Target, a bacterial DUF169 domain-containing protein: MDIQTFIDNYQETFSGKAELPIAFWYSDTLSGELRKTQGCLFKALPAIRNGEIISMSGESIGCGGGKFYTGFTPMPEHVPNFVSLKERYKQTPEMVLEGIKKIDVQRATKQYIHFARIDRLTSFEDVEGLLFLATPDILSGLVTWAFFDNNSPEAISTPFGSGCSATITQAVNENRRGGHRAFLGFFDPSARPYVESNVLSFTIPMSRFKEMCETMRICSLDTHAWGKIKARIDEG

Starting design, a 78-residue minibinder: GFGGMTEDEIKKYYNIMISLSDMDLIDLILEMGKELDIDVSKDDFDTKDELIEFLSLNIPKVSKEYKKKFIRELERLA

In the starting complex, binder helix 1 lies against target N81, F82, L85 and K86. Binder helix 3 runs past target G64, H78, F82 and K86, and the loop before it meets target Q38. Acidic binder residues pair with target K43 and K86.

All structures and outcomes here are computed predictions, not experimental results. Each candidate is made from the best design so far, the incumbent, and compared with it.

## Candidate 1: K11R+F54W

Binder K11 rests on target L85, while binder F54 has no steady partner. In predicted binding, the K11R+F54W variant is essentially unchanged, and the incumbent stays. The new R11 only grazes target L85, as W54 does target Q38, so neither seems to add much.

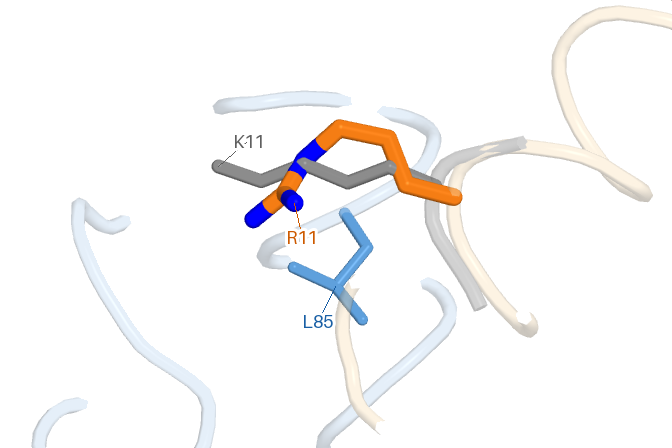
K11R beside target L85, with the old side chain gray, the new one orange and the target residue blue. Each close-up shows one of several predicted models, with close polar atoms joined by dashes; the discussion ignores those that don't recur across predictions.

## Candidate 2: G1M+F45E+D49E+S56A

Binder G1 makes a backbone hydrogen bond to target E77, and D49 a salt bridge with target K86. Binder F45 and S56 touch target Q38 and H78, respectively. The binder bearing these changes is predicted to engage the target far less tightly than the incumbent does. No reliable pose emerges, so the loss cannot be traced to any one change.

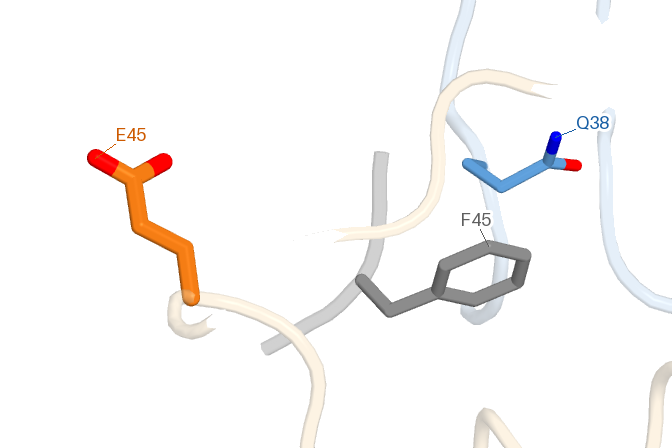
F45E near target Q38, laid onto the incumbent's pose.

## Candidate 3: E7D+K12E+N15D+F54W

Binder E7 sits on target L85 and P93, close to the like-charged E94. Binder N15 grazes target R88, while binder K12 and F54 make no steady contact. Relative to the incumbent, this set makes the modelled interaction much weaker. The pose is uncertain, but extra negative charge on helix 1 may be unwelcome near target E94.

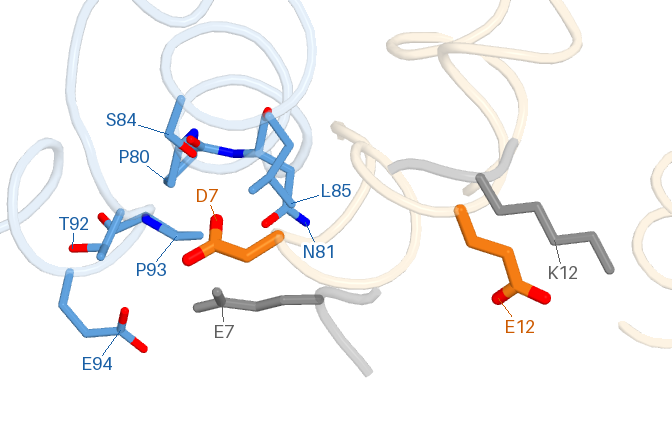
E7D and K12E overlaid on the incumbent's pose, with target L85, P93 and E94.

## Candidate 4: E7I+E50K

Binder E7 touches target L85 and P93, and binder E50 lies on target G39 while pairing with target K43. Following E7I+E50K, the complex is predicted to be far less stable. The new contacts are unresolved. A lysine facing target K43 would plausibly turn attraction into repulsion, although E7I may contribute too.

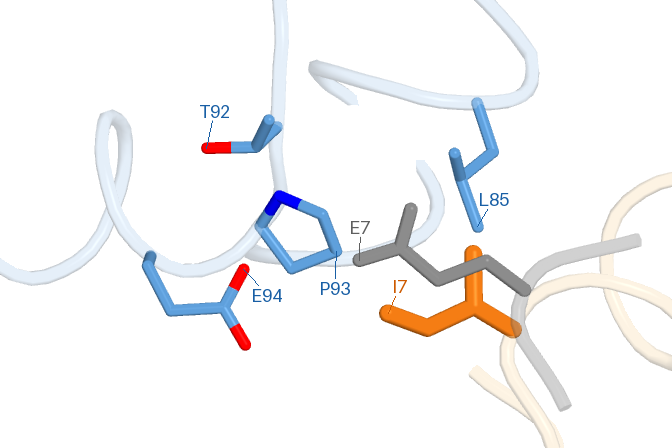
E7I on the incumbent's pose, among target L85, T92, P93 and E94.

## Candidate 5: E7L+I10Y

Binder E7 and I10 share target L85, and I10 also meets target N81. The E7L+I10Y change badly hurts predicted binding. Without a dependable pose the cause is a guess, but tyrosine may be too large for the space that isoleucine fills.

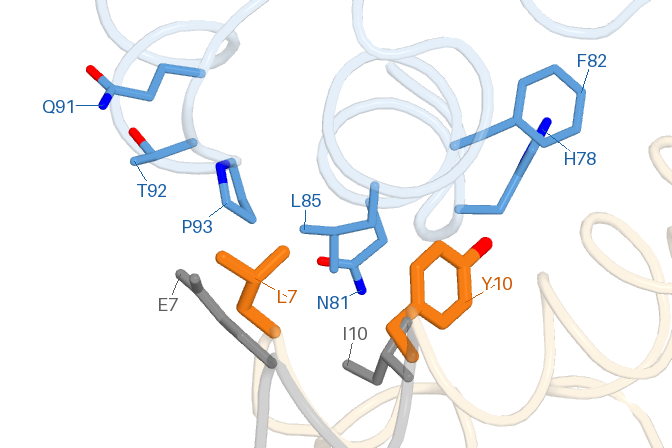
I10Y and E7L laid onto the incumbent's pose, near target N81, F82, L85 and P93.

## Candidate 6: D49M+E50R+L57M+P60K

Binder D49 and E50 form salt bridges with target K86 and K43, while binder L57 and P60 touch target H78 and E77. Binding-wise, this variant is predicted to be severely impaired. Its placement is unclear. Removing two acids and adding two bases probably makes helix 3 a poor match for the target's lysines.

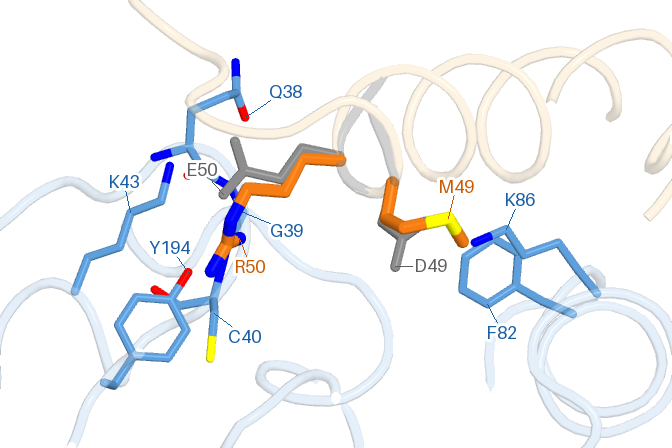
E50R and D49M overlaid on the incumbent's pose, with target K43, K86 and Y194.

## Candidate 7: I10L+D44A+E53Q+L57M

Binder E53 hydrogen-bonds to target H78 and the G64 backbone, and leans on target F82. Binder I10 touches target N81 and L85, D44 meets target Q38, and L57 meets target H78. With these changes, the binder is expected to hold the target far less tightly than the incumbent does. No trustworthy pose results. Glutamine swaps an acceptor oxygen for a donor group, which could upset the bonds at 53, but that change is not tested alone.

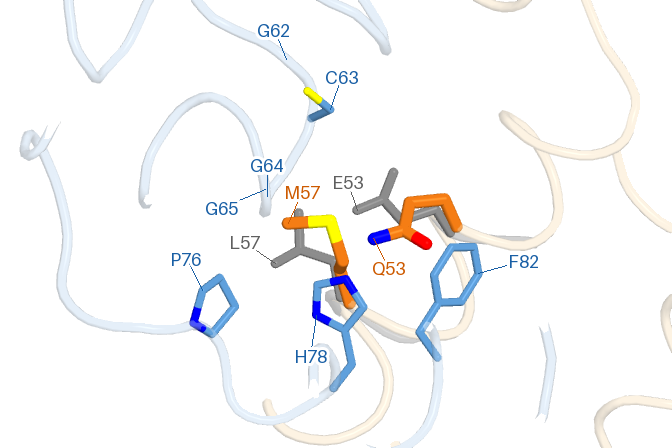
E53Q and L57M on the incumbent's pose, beside target G64, H78 and F82.

## Candidate 8: D44A+L57I

Binder D44 lies against target Q38, and binder L57 against target H78. Compared with the incumbent, D44A+L57I makes the predicted interaction weaker. The pose is uncertain. Alanine may give up the loop contact, or isoleucine, which branches close to the backbone, may fit less well than leucine.

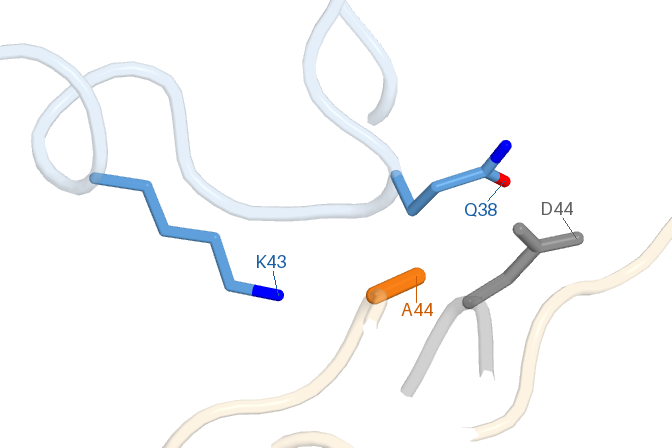
D44A with target Q38 and K43.

## Candidate 9: E7V+Y14E+N15D+E50K

Binder Y14 spreads over target N81, F82 and K86. Binder E7 touches target L85 and P93, N15 grazes target R88, and E50 pairs with target K43. After these changes, the modelled complex is much less stable. It has no reliable pose, though the lost aromatic ring and the reversed charge at 50 are both plausible causes.

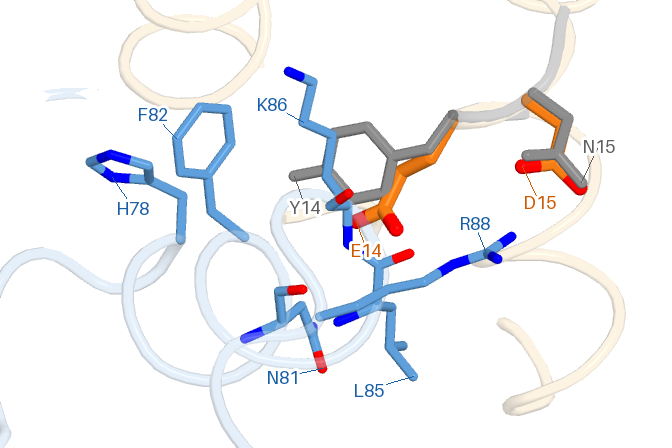
Y14E and N15D laid onto the incumbent's pose, with target N81, F82, K86 and R88.

## Candidate 10: K11R+L57F

Binder K11 touches target L85, and binder L57 touches target H78. The K11R+L57F change helps predicted binding, and this candidate becomes the incumbent.

Binder F57 keeps target H78 and also reaches target G64 and P76, while R11 only skims target L85. A broad, flat ring can cover glycine backbone and nestle against proline and histidine rings. That makes F57 the likelier source of the gain, since K11R was part of a neutral pair earlier, but neither change is tested alone.

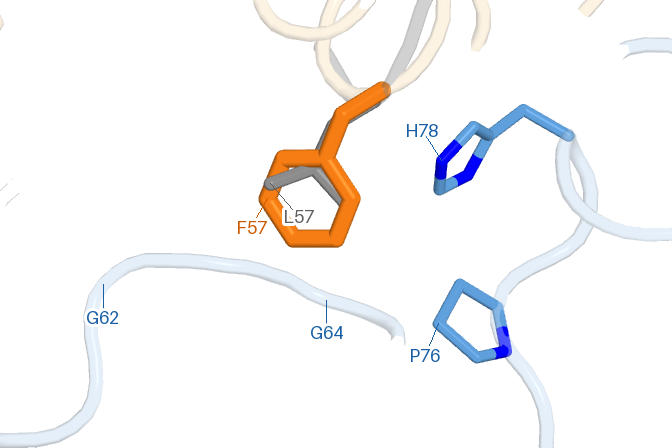
L57F among target G62, G64, P76 and H78.

## Candidate 11: I18M+F54W

Binder I18 rests on target K86, and binder F54 now brushes target Q38. As for predicted binding, the I18M+F54W variant is about the same, and it is not kept. M18 still lies on target K86, and W54 finds no steady partner. Either hydrophobic side chain at 18 seems able to cover the lysine's carbon chain.

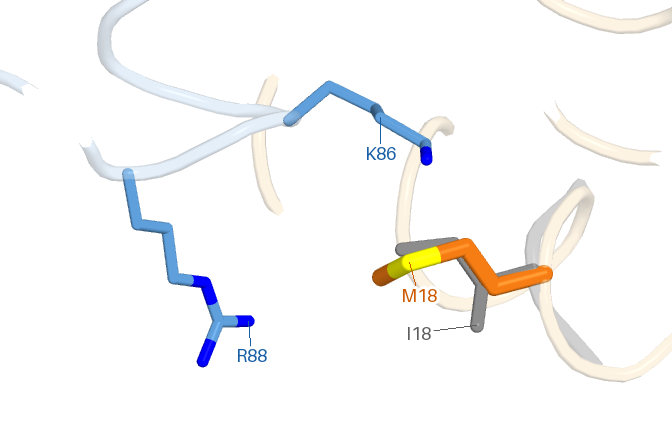
I18M beside target K86 and R88.

## Candidate 12: N15Y+S56H

Binder N15 just reaches target R88, and binder S56 sits against target H78. The binder carrying N15Y+S56H is predicted to engage far less tightly than the incumbent. Its contacts cannot be assigned. Both side chains grow, and histidine may crowd target H78 where serine fits.

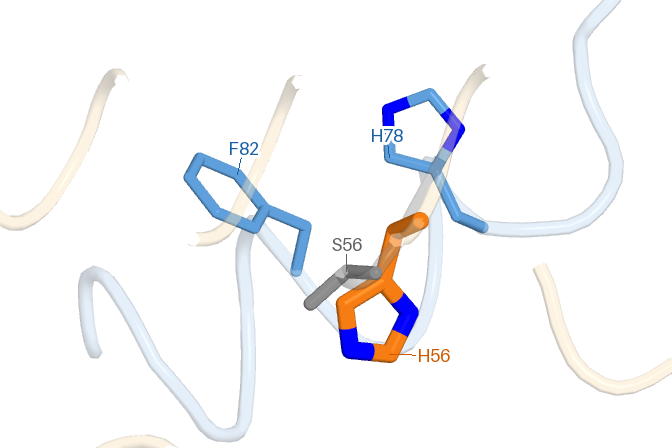
S56H with target H78 and F82.

## Candidate 13: R11F+E50S+S56W+F57R

Binder R11 skims target L85, and E50 pairs with target K43 and hydrogen-bonds to target Y194. Binder S56 and F57 share target H78, with F57 also covering target G64 and P76. Against the incumbent, these changes make the computed interaction far weaker. The pose is unresolved, but bulk at 56, the lost ring at 57 and the lost acid at 50 could each matter.

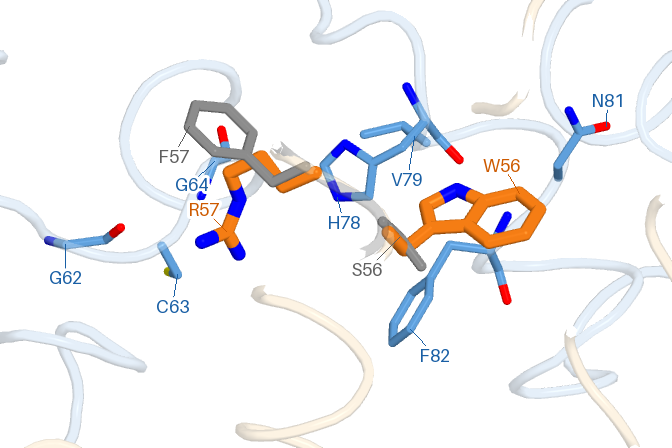
F57R and S56W overlaid on the incumbent's pose, near target G64, H78 and F82.

## Candidate 14: I10L+F45Q

Binder I10 lies on target N81 and L85, while binder F45 makes only glancing contact with target Q38. Following I10L+F45Q, the complex is expected to be far less stable. There is no dependable pose, and the old contacts do not explain so large a loss. Side-chain shape at 10 may matter, or F45 may support the binder's own loop.

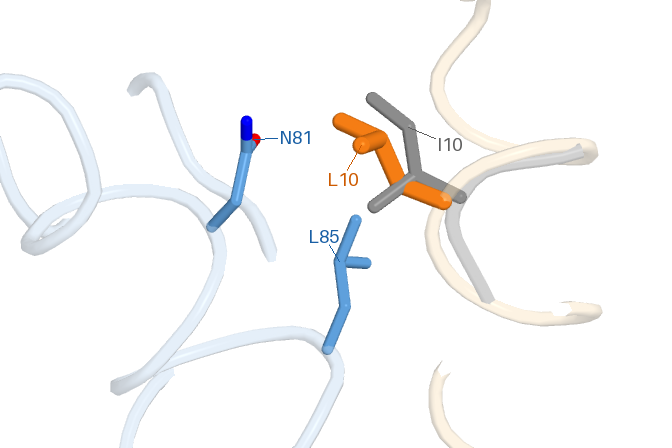
I10L on the incumbent's pose, with target N81 and L85.

## Candidate 15: D44S+S56K

Binder D44 touches target Q38, and binder S56 touches target H78. The D44S+S56K change greatly hurts modelled binding. Placement is again uncertain. A long, positive side chain at 56 may fit poorly, although a candidate with alanine there also lost, so size need not be the whole story.

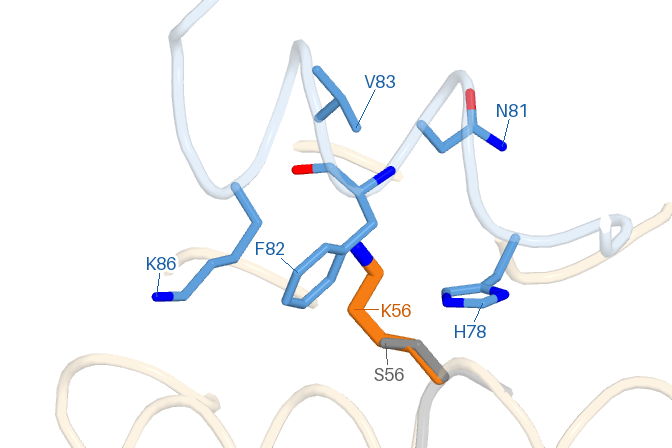
S56K laid onto the incumbent's pose, near target H78, N81, F82 and K86.

## Candidate 16: I10E+E50D+E53D+F57Q

Binder I10 covers target N81 and L85, and F57 covers target G64, P76 and H78. Binder E50 bonds to target K43 and Y194, and E53 to target H78. In terms of predicted binding, this variant is heavily impaired. No reliable pose is found. Two hydrophobic side chains turn polar, and the shortened acids may fall short of their partners.

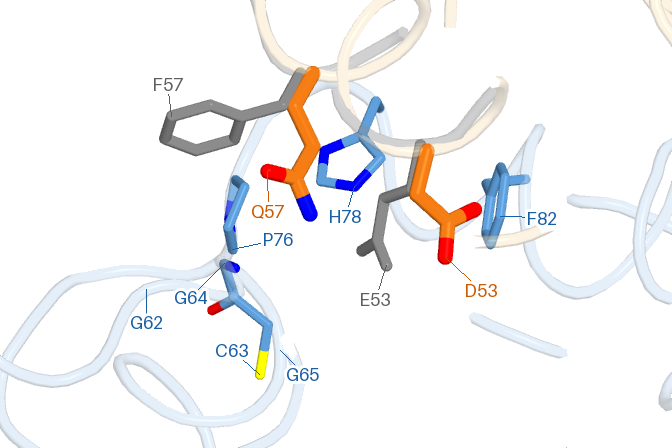
F57Q and E53D overlaid on the incumbent's pose, with target G64, P76, H78 and F82.

## Candidate 17: I18M+D43E+F54W+P60G

Binder I18 rests on target K86, and P60 on target E77. Binder F54 brushes target Q38, and binder D43 has no steady contact. The binder bearing these changes is predicted to engage the target far more tightly than the incumbent does, and replaces it.

Binder E43 makes a backbone hydrogen bond to target K43, and W54 both lies against target Q38 and hydrogen-bonds to it. M18 stays on target K86, while G60 has no steady partner. Elsewhere, binder G3 gains a backbone hydrogen bond to target E77, and binder V40 and F45 gain contact with target Q38 and G39, respectively. Binder E7 leaves target P93, and E50 loses its salt bridge with target K43.

I18M+F54W was neutral on the same incumbent, so the gain appears to need D43E, P60G or both. They may let the binder settle so that tryptophan's ring NH, which phenylalanine lacks, can reach target Q38.

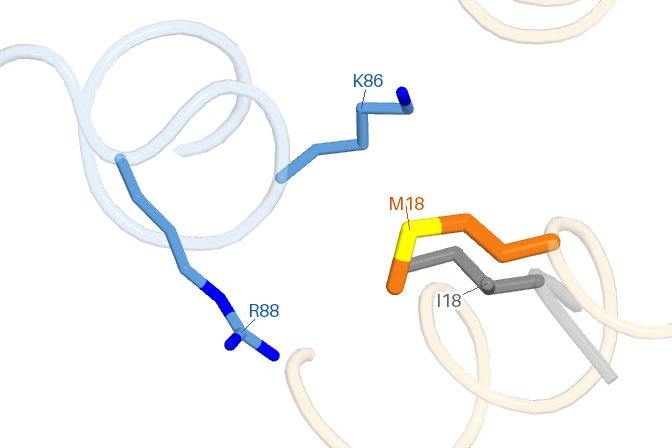
I18M with target K86 and R88.

## Candidate 18: I10V+I38V+E43D+I52S

Binder I10 touches target N81 and L85, and I52 touches target F82 and K86. Binder I38 grazes target Q38, and E43 has its backbone bond to target K43. Relative to the incumbent, this set makes the predicted interaction weaker, and it is not kept.

V10 and V38 keep the same partners, but D43 only skims target K43, and S52 trades packing for a hydrogen bond to target K86. Binder E50 and S56 gain contact with target G39 and F82, and E53 regains a bond to the target G64 backbone. These gains apparently fail to offset the lost loop bond, the reduced hydrophobic bulk, or both.

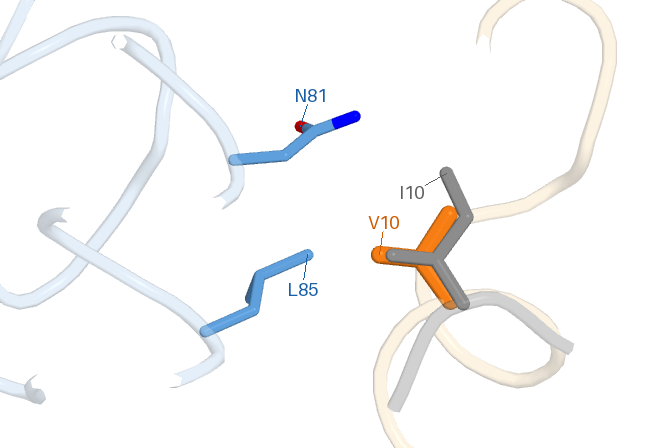
I10V beside target N81 and L85.

## The resulting design

The best design carries K11R+I18M+D43E+F54W+L57F+P60G. It has a confidently modelled interface and is predicted to bind far better than the starting design.

Its sequence: GFGGMTEDEIRKYYNIMMSLSDMDLIDLILEMGKELDIDVSKEDFDTKDELIEWLSFNIGKVSKEYKKKFIRELERLA

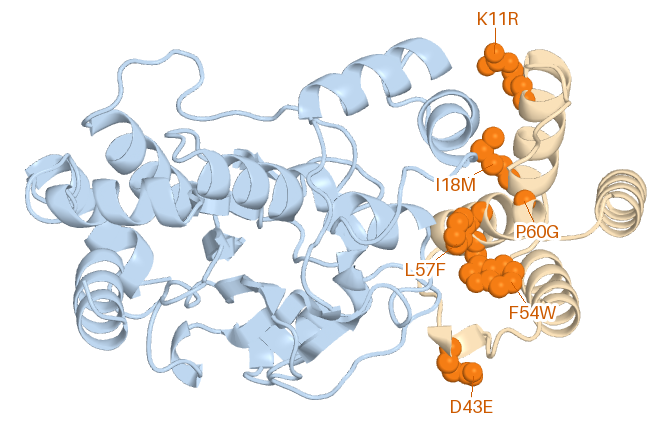
The whole final complex, with the target pale blue, the binder pale orange and the side chains that differ from the start as orange spheres.

## What the target wants

The predictions favor hydrophobic cover for target N81, F82, L85 and K86, supplied by binder I10, Y14 and I52, with methionine or isoleucine at 18. Around target H78, they favor a hydrogen-bonding glutamate at binder 53, a small serine at 56 and an aromatic ring at 57 that extends to target G64 and P76.

Acids suit the target's lysines: binder D46 pairs with target K43, and D49 with target K86. Binder E50 ends up hydrogen-bonded to target Y194 and the C40 backbone, so its value probably goes beyond charge. Target Q38 is held by binder V40, D44, F45 and W54, though tryptophan appears in an improved design only alongside E43, G60 and M18.

The predictions disfavor candidates that replace binder E50, shorten or neutralize E53, enlarge S56, or put polar residues at 14, 45, 52 or 57. Every candidate altering E7, I10 or D44 also loses ground. Since these changes always came in groups, they are cautions rather than rules for single residues.